# Fitting a nanobody to the UPF0434 protein EPN30_04900

A tyrosine on a strand of the target, the UPF0434 protein EPN30_04900 from Actinomycetota, marked a site that also took in helices near both ends of the chain. Every structure and binding effect described here was predicted by computation, not measured.

Target sequence: MTLDPKLLEILVCPIDKGELIYIPEEETLYNPRLKRRYFIRQNIPIMLVDESQVVDDTEHERLMALSKSS

Starting nanobody: EVQLVESGGGVVQPGGSLRLSCAASGFTISDFNLYWYRQAAGIERELIASILFFGSTDYVDSVKGRFTISRDNSENTMYLQMNSLRAEDTGLYYCARSEYRYVGYSDDYLYWGQGTLVTVSS

Modelled complex:
Amino acid sequence: MTLDPKLLEILVCPIDKGELIYIPEEETLYNPRLKRRYFIRQNIPIMLVDESQVVDDTEHERLMALSKSS
Amino acid sequence: EVQLVESGGGVVQPGGSLRLSCAASGFTISDFNLYWYRQAAGIERELIASILFFGSTDYVDSVKGRFTISRDNSENTMYLQMNSLRAEDTGLYYCARSEYRYVGYSDDYLYWGQGTLVTVSS
């Protein structure tokens, strides 16, 4: 894990202010409520709506499977 | 496949101690937030202690100073050391896991063990 874990306590989605799920395999902070992924570049979260991506249902299920399993 | 199995419950006199264990399988405990809850008869389950995936711990006031949550990542097991037990600590004790890896705190959906009974009686 390259992201500082204490950052996860304070990072929220800029749209709904809700919690994000860190998915290290995908360098992603994910909002499962809005199906929106924010990217991490060089250990820096890009918390900008314009730089984020809404994913389809297939990609959502794939990211959710990663986030629930070790 | 995800399993949490509590053990170590029993009958103890007031002022006594017990150590509860929560053996986990199907996941790596250091990736998830872990919790101890308890439930007395006729009352909803109460969160009593937490240990977040990065090691931070917290307790409700009623057990603070008496109970200690810990984990052994190499044994994939969480513990609750309970000291200075009181009659009001009687109940079923459950361990629980967060739904997602690497989430900051607090979950709406938890995976639960089956519980271990603690009875504090004179």

Numbering runs sequentially along each chain, not by an antibody scheme. All mutations were in the nanobody, whose binding loops are CDR1, CDR2 and CDR3. Each variant was made from and compared with the current lead, the best design up to that point.

1. Phe53Arg/Tyr111Trp replaced a CDR2 ring lying against target Met1, Pro5 and Leu8, and a CDR3 tyrosine with no lasting contact. The variant was about level with the starting design in silico and was not kept. The nanobody shifted, and Arg53 hydrogen-bonded to the backbone of target Tyr22. Gains and losses across the interface may have cancelled out.

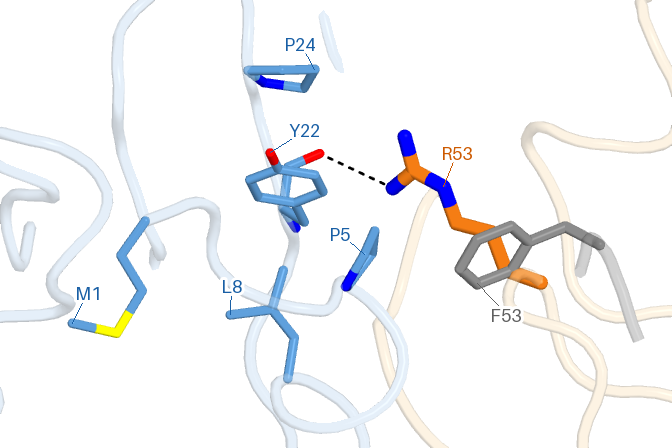
Phe53Arg, with the old side chain in gray, the new one in orange, and target residues including Pro5, Leu8 and Tyr22 in blue. Each close-up shows one of several predicted models, with close polar atoms joined by dashes; the description keeps to bonds found in a majority of the models.

2. Tyr102Asn removed a CDR3 ring that rested on target Met1, Tyr22 and Pro24. The calculation strongly disfavored it. No reliable binding arrangement emerged, perhaps because a small polar amide could not cover the largely nonpolar surface under the ring.

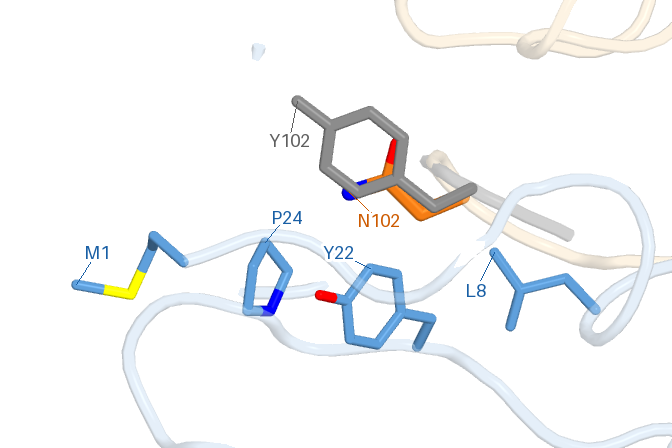
Tyr102Asn beside target Met1, Tyr22 and Pro24.

3. Tyr100Thr shortened the CDR3 residue spanning target Ile21, Met64 and Lys68. This variant underperformed the starting design in silico. Its placement was uncertain, but threonine was probably too short to bridge the target's strand and C-terminal helix.

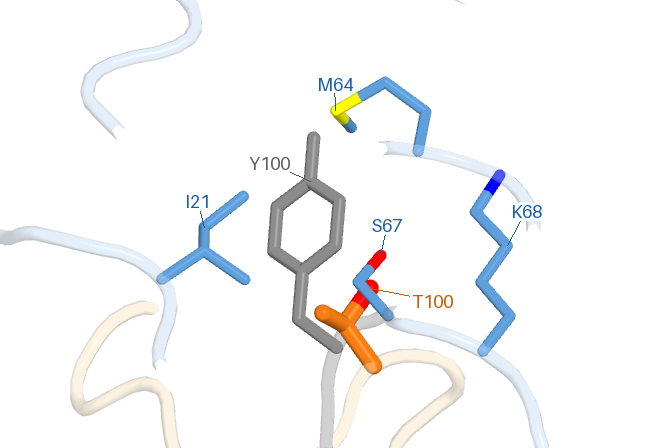
Tyr100Thr with target Ile21, Met64 and Lys68.

4. Asp31Asn/Ser106Asn altered a CDR1 aspartate hydrogen-bonded to target Ser70 and a CDR3 serine that grazed target Glu19. The pair was favored by the calculation and became the current lead. Asn31 bonded to the backbone of target Ser70, Asn106 made no steady contact, and binder Ser56 gained a hydrogen bond to target Glu9. Removing a negative charge near the target's C-terminus may have helped, though neither mutation was tested alone.

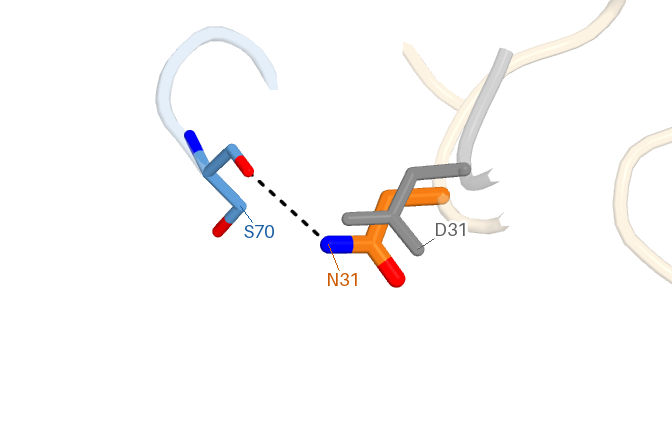
Asp31Asn next to target Ser70.

5. Phe53Leu/Val103Ile changed two hydrophobic residues. In the current lead, Phe53 touched target Leu8 and Tyr22, while Val103 in CDR3 touched both of those and target Leu20. The variant outperformed that lead in silico, and both mutations were carried forward. Ile103 kept a backbone hydrogen bond to target Leu20 and reached Leu11 and Leu29, while Leu53 stayed on target Tyr22, now joined by binder Phe54. The pair plausibly filled this hydrophobic patch better.

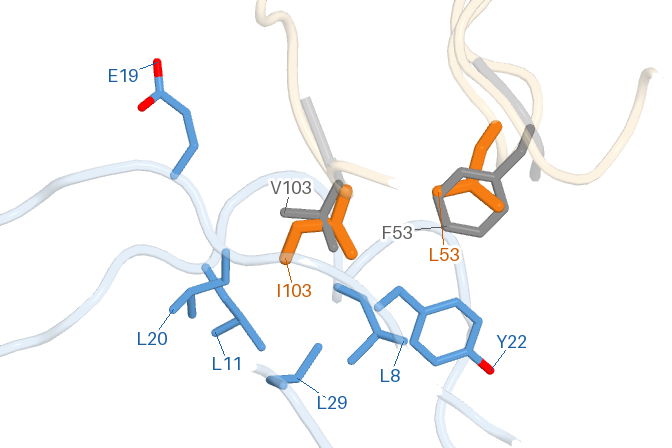
Phe53Leu/Val103Ile among target Leu8, Leu11, Leu20, Tyr22 and Leu29.

6. Glu99Lys/Asp107Thr removed two CDR3 acids, the first salt-bridged to target Lys68 and the second without a steady partner. The calculation disfavored the change. Lys99 put a positive charge beside target Lys68, so attraction turning into repulsion was the likeliest cause.

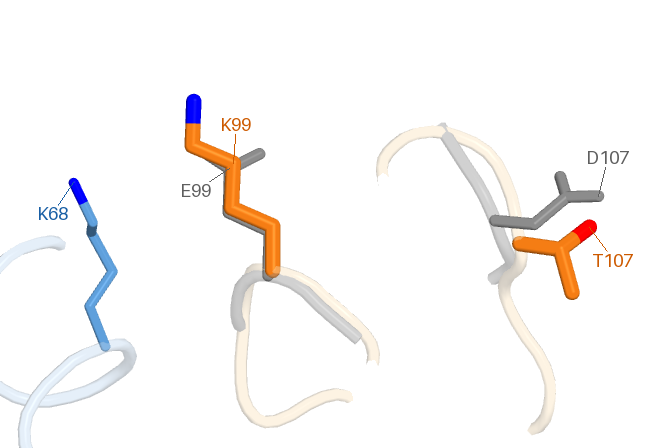
Glu99Lys/Asp107Thr with target Lys68.

7. Tyr100Val/Tyr111Ala replaced the ring lying across target Ile21, Met64, Ser67 and Lys68, and another that only brushed Lys68. It underperformed the current lead in silico by a wide margin. Val100 retained target Ile21 and Lys68 but lost Met64 and Ser67, and Ala111 had no stable contact. Reduced coverage of the helix probably contributed.

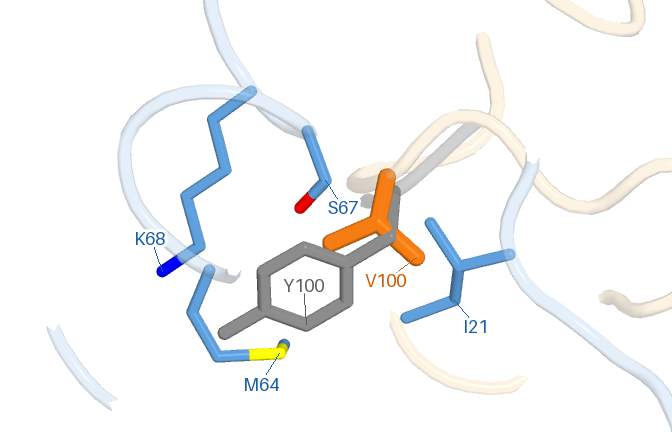
Tyr100Val facing target Ile21, Met64, Ser67 and Lys68.

8. Tyr102Leu exchanged a ring that by now lay on target Glu19 and Ile21 for a branched aliphatic group. This was heavily disfavored by the calculation. Leu102 only skimmed target Glu19, Leu20 and Ile21. Together with the asparagine result, this suggested that the position needed the reach or flat face of tyrosine, beyond hydrophobicity alone.

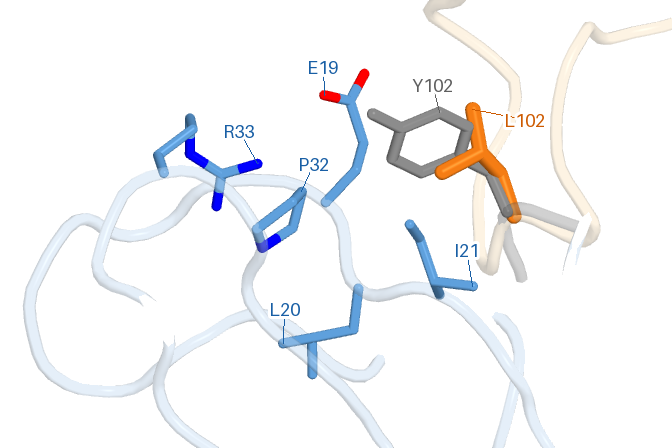
Tyr102Leu near target Glu19, Leu20 and Ile21.

9. Phe54Val/Ile103Glu changed the CDR2 ring covering target Pro5, Lys6, Leu8, Glu9 and Tyr22, and the isoleucine set among target Leu11, Leu20, Tyr22 and Leu29. In silico, the variant greatly underperformed. The complex could not be modelled with confidence. Burying a carboxylate among leucines is costly, and valine covers less surface than phenylalanine, so either mutation could have been responsible.

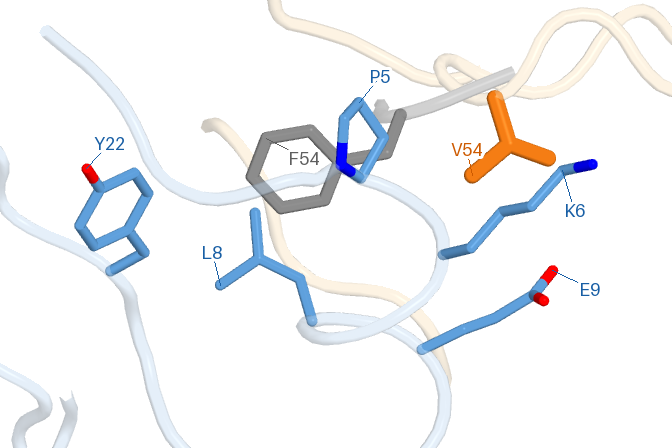
Phe54Val against target Pro5, Lys6, Leu8, Glu9 and Tyr22.

10. Glu99Asp shortened the salt-bridge partner of target Lys68 by one methylene group while keeping its charge. The calculation disfavored it relative to the current lead. Asp99 scarcely reached the lysine, implying that a negative charge here also needed enough length to meet its partner.

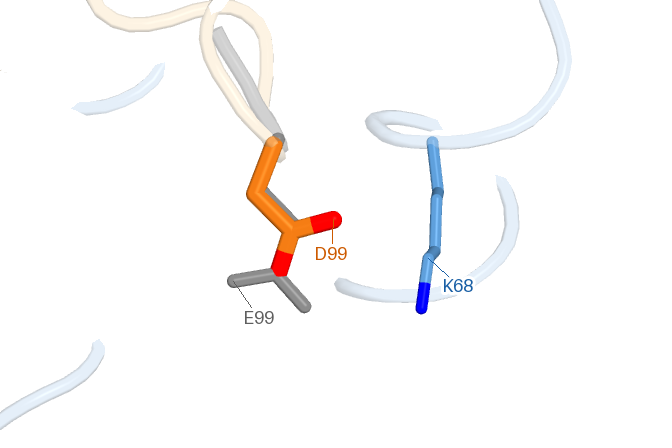
Glu99Asp beside target Lys68.

11. Phe32Ala/Ile103Ala trimmed a CDR1 ring resting on target Lys68 and Ser70, along with the isoleucine in the target's leucine patch. The pair was strongly disfavored by the calculation. No dependable pose was found. Alanine presumably left gaps at both places, though their separate costs remained unknown.

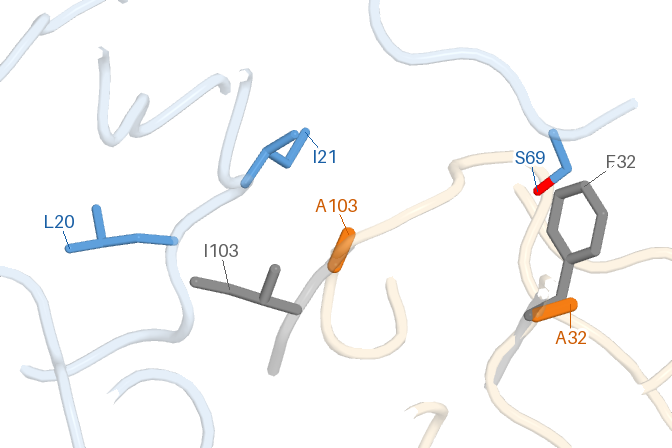
Phe32Ala/Ile103Ala with target Leu20, Ile21 and Ser69, the old binder superimposed on the new pose.

12. Ser56Lys/Tyr100Asp put charges in place of the CDR2 serine bonded to target Glu9 and the tyrosine on target Ile21, Met64, Ser67 and Lys68. It underperformed severely in silico. The model gave no trustworthy placement. Any attraction between Lys56 and target Glu9 may have been outweighed by losing the ring, consistent with earlier replacements of binder Tyr100.

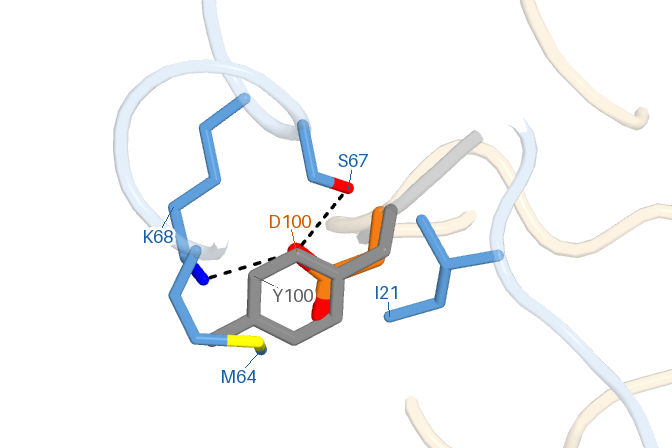
Tyr100Asp with target Ile21, Met64, Ser67 and Lys68.

13. Thr28Gln/Gly104Arg enlarged a CDR1 threonine hydrogen-bonded to the backbone of target Ser70 and a CDR3 glycine in faint contact with target Glu9. The calculation disfavored this variant by a large margin. Its binding geometry was unresolved. Arginine may have crowded the target or disturbed a loop shape that glycine allowed, but a cost from Gln28 could not be excluded.

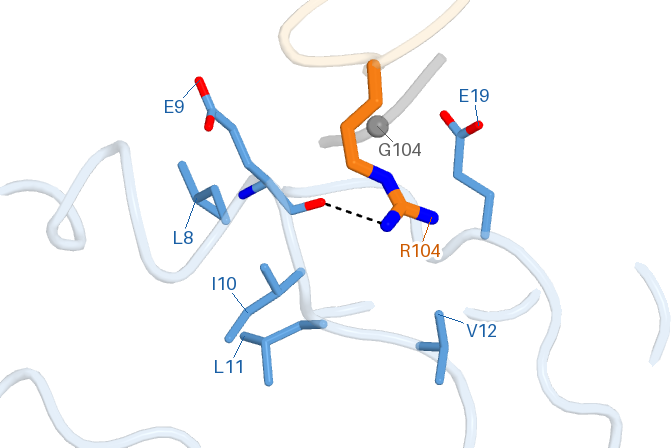
Gly104Arg near target Leu8, Glu9, Leu11 and Glu19.

14. Tyr100Thr/Tyr105His revisited the tyrosine bridging target Ile21 and the C-terminal helix, and changed a CDR3 ring at the edge of target Glu19. The result greatly underperformed the current lead in silico. Thr100 held only target Lys68, while His105 remained marginal. Lost packing at position 100 seemed the likelier cause, since Tyr100Thr alone had been disfavored in the starting design.

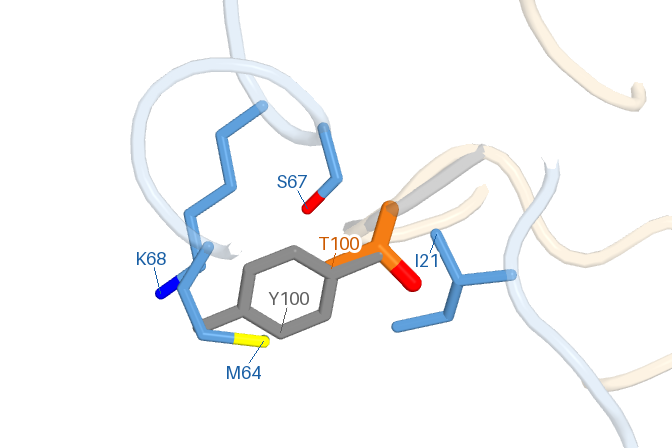
Tyr100Thr opposite target Ile21, Met64, Ser67 and Lys68.

15. Leu52His/Arg101Asn replaced a CDR2 leucine against target Glu9 and a CDR3 arginine that formed a salt bridge with target Glu25, paired with the backbone of Tyr22, and contacted Ser67 and Ser70. It was sharply disfavored by the calculation. No convincing complex formed in the model, possibly because short, neutral asparagine could not reproduce the arginine's connections.

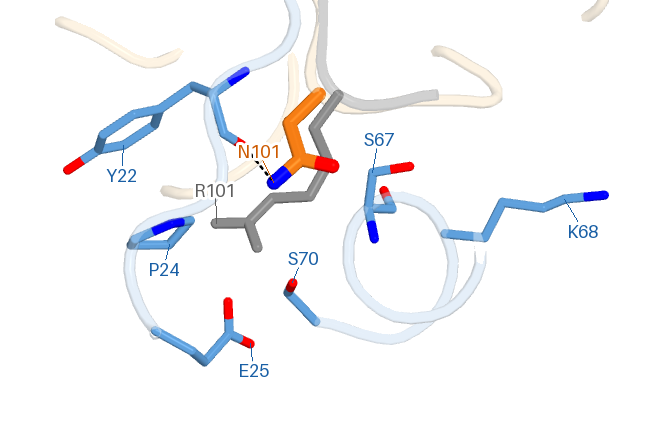
Arg101Asn among target Tyr22, Glu25, Ser67 and Ser70.

16. Arg101Ile changed only that arginine, the partner of target Glu25. This too underperformed in silico by a wide margin. The pose was again uncertain, but the single mutation showed that replacing the arginine was enough for a large predicted loss. Its charge and length probably both mattered.

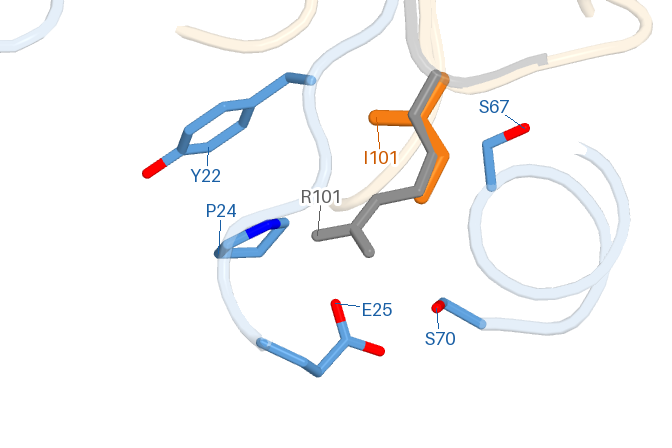
Arg101Ile with target Tyr22, Pro24, Glu25 and Ser67.

17. Phe27Leu altered a CDR1 ring that hardly met target Ser70. The calculation disfavored it. Leu27 was equally peripheral, so its own contacts did not explain the result. Binder Phe32 lost its packing against target Ser70, hinting that Phe27 had supported the loop's shape.

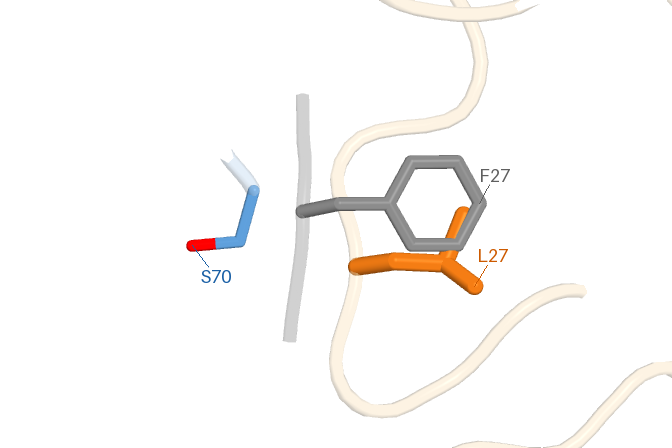
Phe27Leu near target Ser70.

18. Ile103Leu moved the branch point of the side chain touching target Leu11, Leu20, Tyr22 and Leu29. It outperformed the current lead in silico and was kept. Leu103 lay against target Leu8, Tyr22 and Leu29 and preserved the backbone bond to Leu20, while binder Arg101 gained packing on target Tyr22. With size unchanged, a better match of shape was the likely reason.

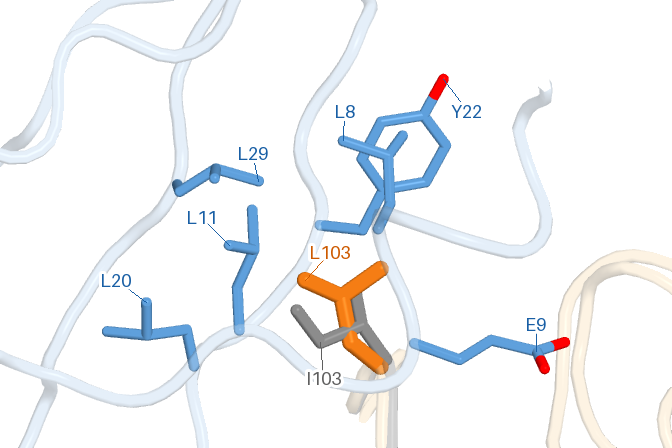
Ile103Leu among target Leu8, Leu11, Leu20, Tyr22 and Leu29.

The best design overall carried Asp31Asn/Phe53Leu/Val103Leu/Ser106Asn. It far outperformed the starting nanobody in silico, and its interface was predicted with confidence.

Final sequence: EVQLVESGGGVVQPGGSLRLSCAASGFTISNFNLYWYRQAAGIERELIASILLFGSTDYVDSVKGRFTISRDNSENTMYLQMNSLRAEDTGLYYCARSEYRYLGYNDDYLYWGQGTLVTVSS

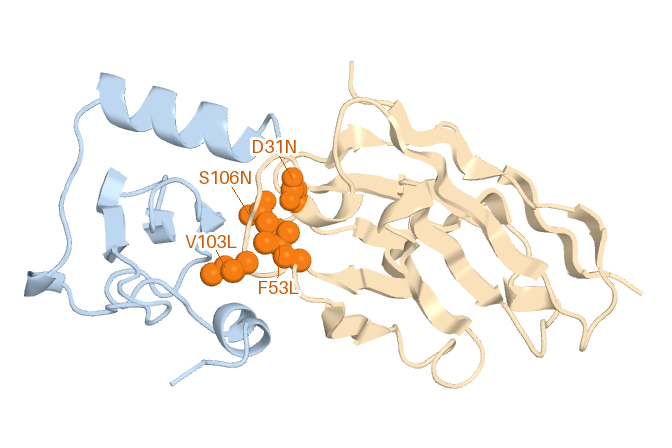
The whole final complex, with the target in pale blue, the binder in pale orange, and side chains that differ from the start as orange spheres.

The predictions favored an interface carried by binder residues 99 to 103 of CDR3. Glu99 supplied the charge and reach for target Lys68, and Arg101 did the same for target Glu25. Tyrosines were preferred at positions 100 and 102, both meeting target Ile21. Position 103 suited a bulky aliphatic side chain, with leucine the best of those tried. Backbone hydrogen bonds from positions 101 and 103 tied the loop to target Tyr22 and Leu20.

Around this core, the favored design placed Leu53 and Phe54 on target Tyr22, Ser56 by target Glu9, and Phe32 and neutral Asn31 at the target's C-terminus, although these positions were varied only in combinations. The calculations argued against shortening or reversing the acid at position 99, replacing Arg101, or giving up the rings at 27, 100 and 102. Less directly, from paired mutations, they also argued against a charged or tiny side chain at 103 and a bulky one at 104.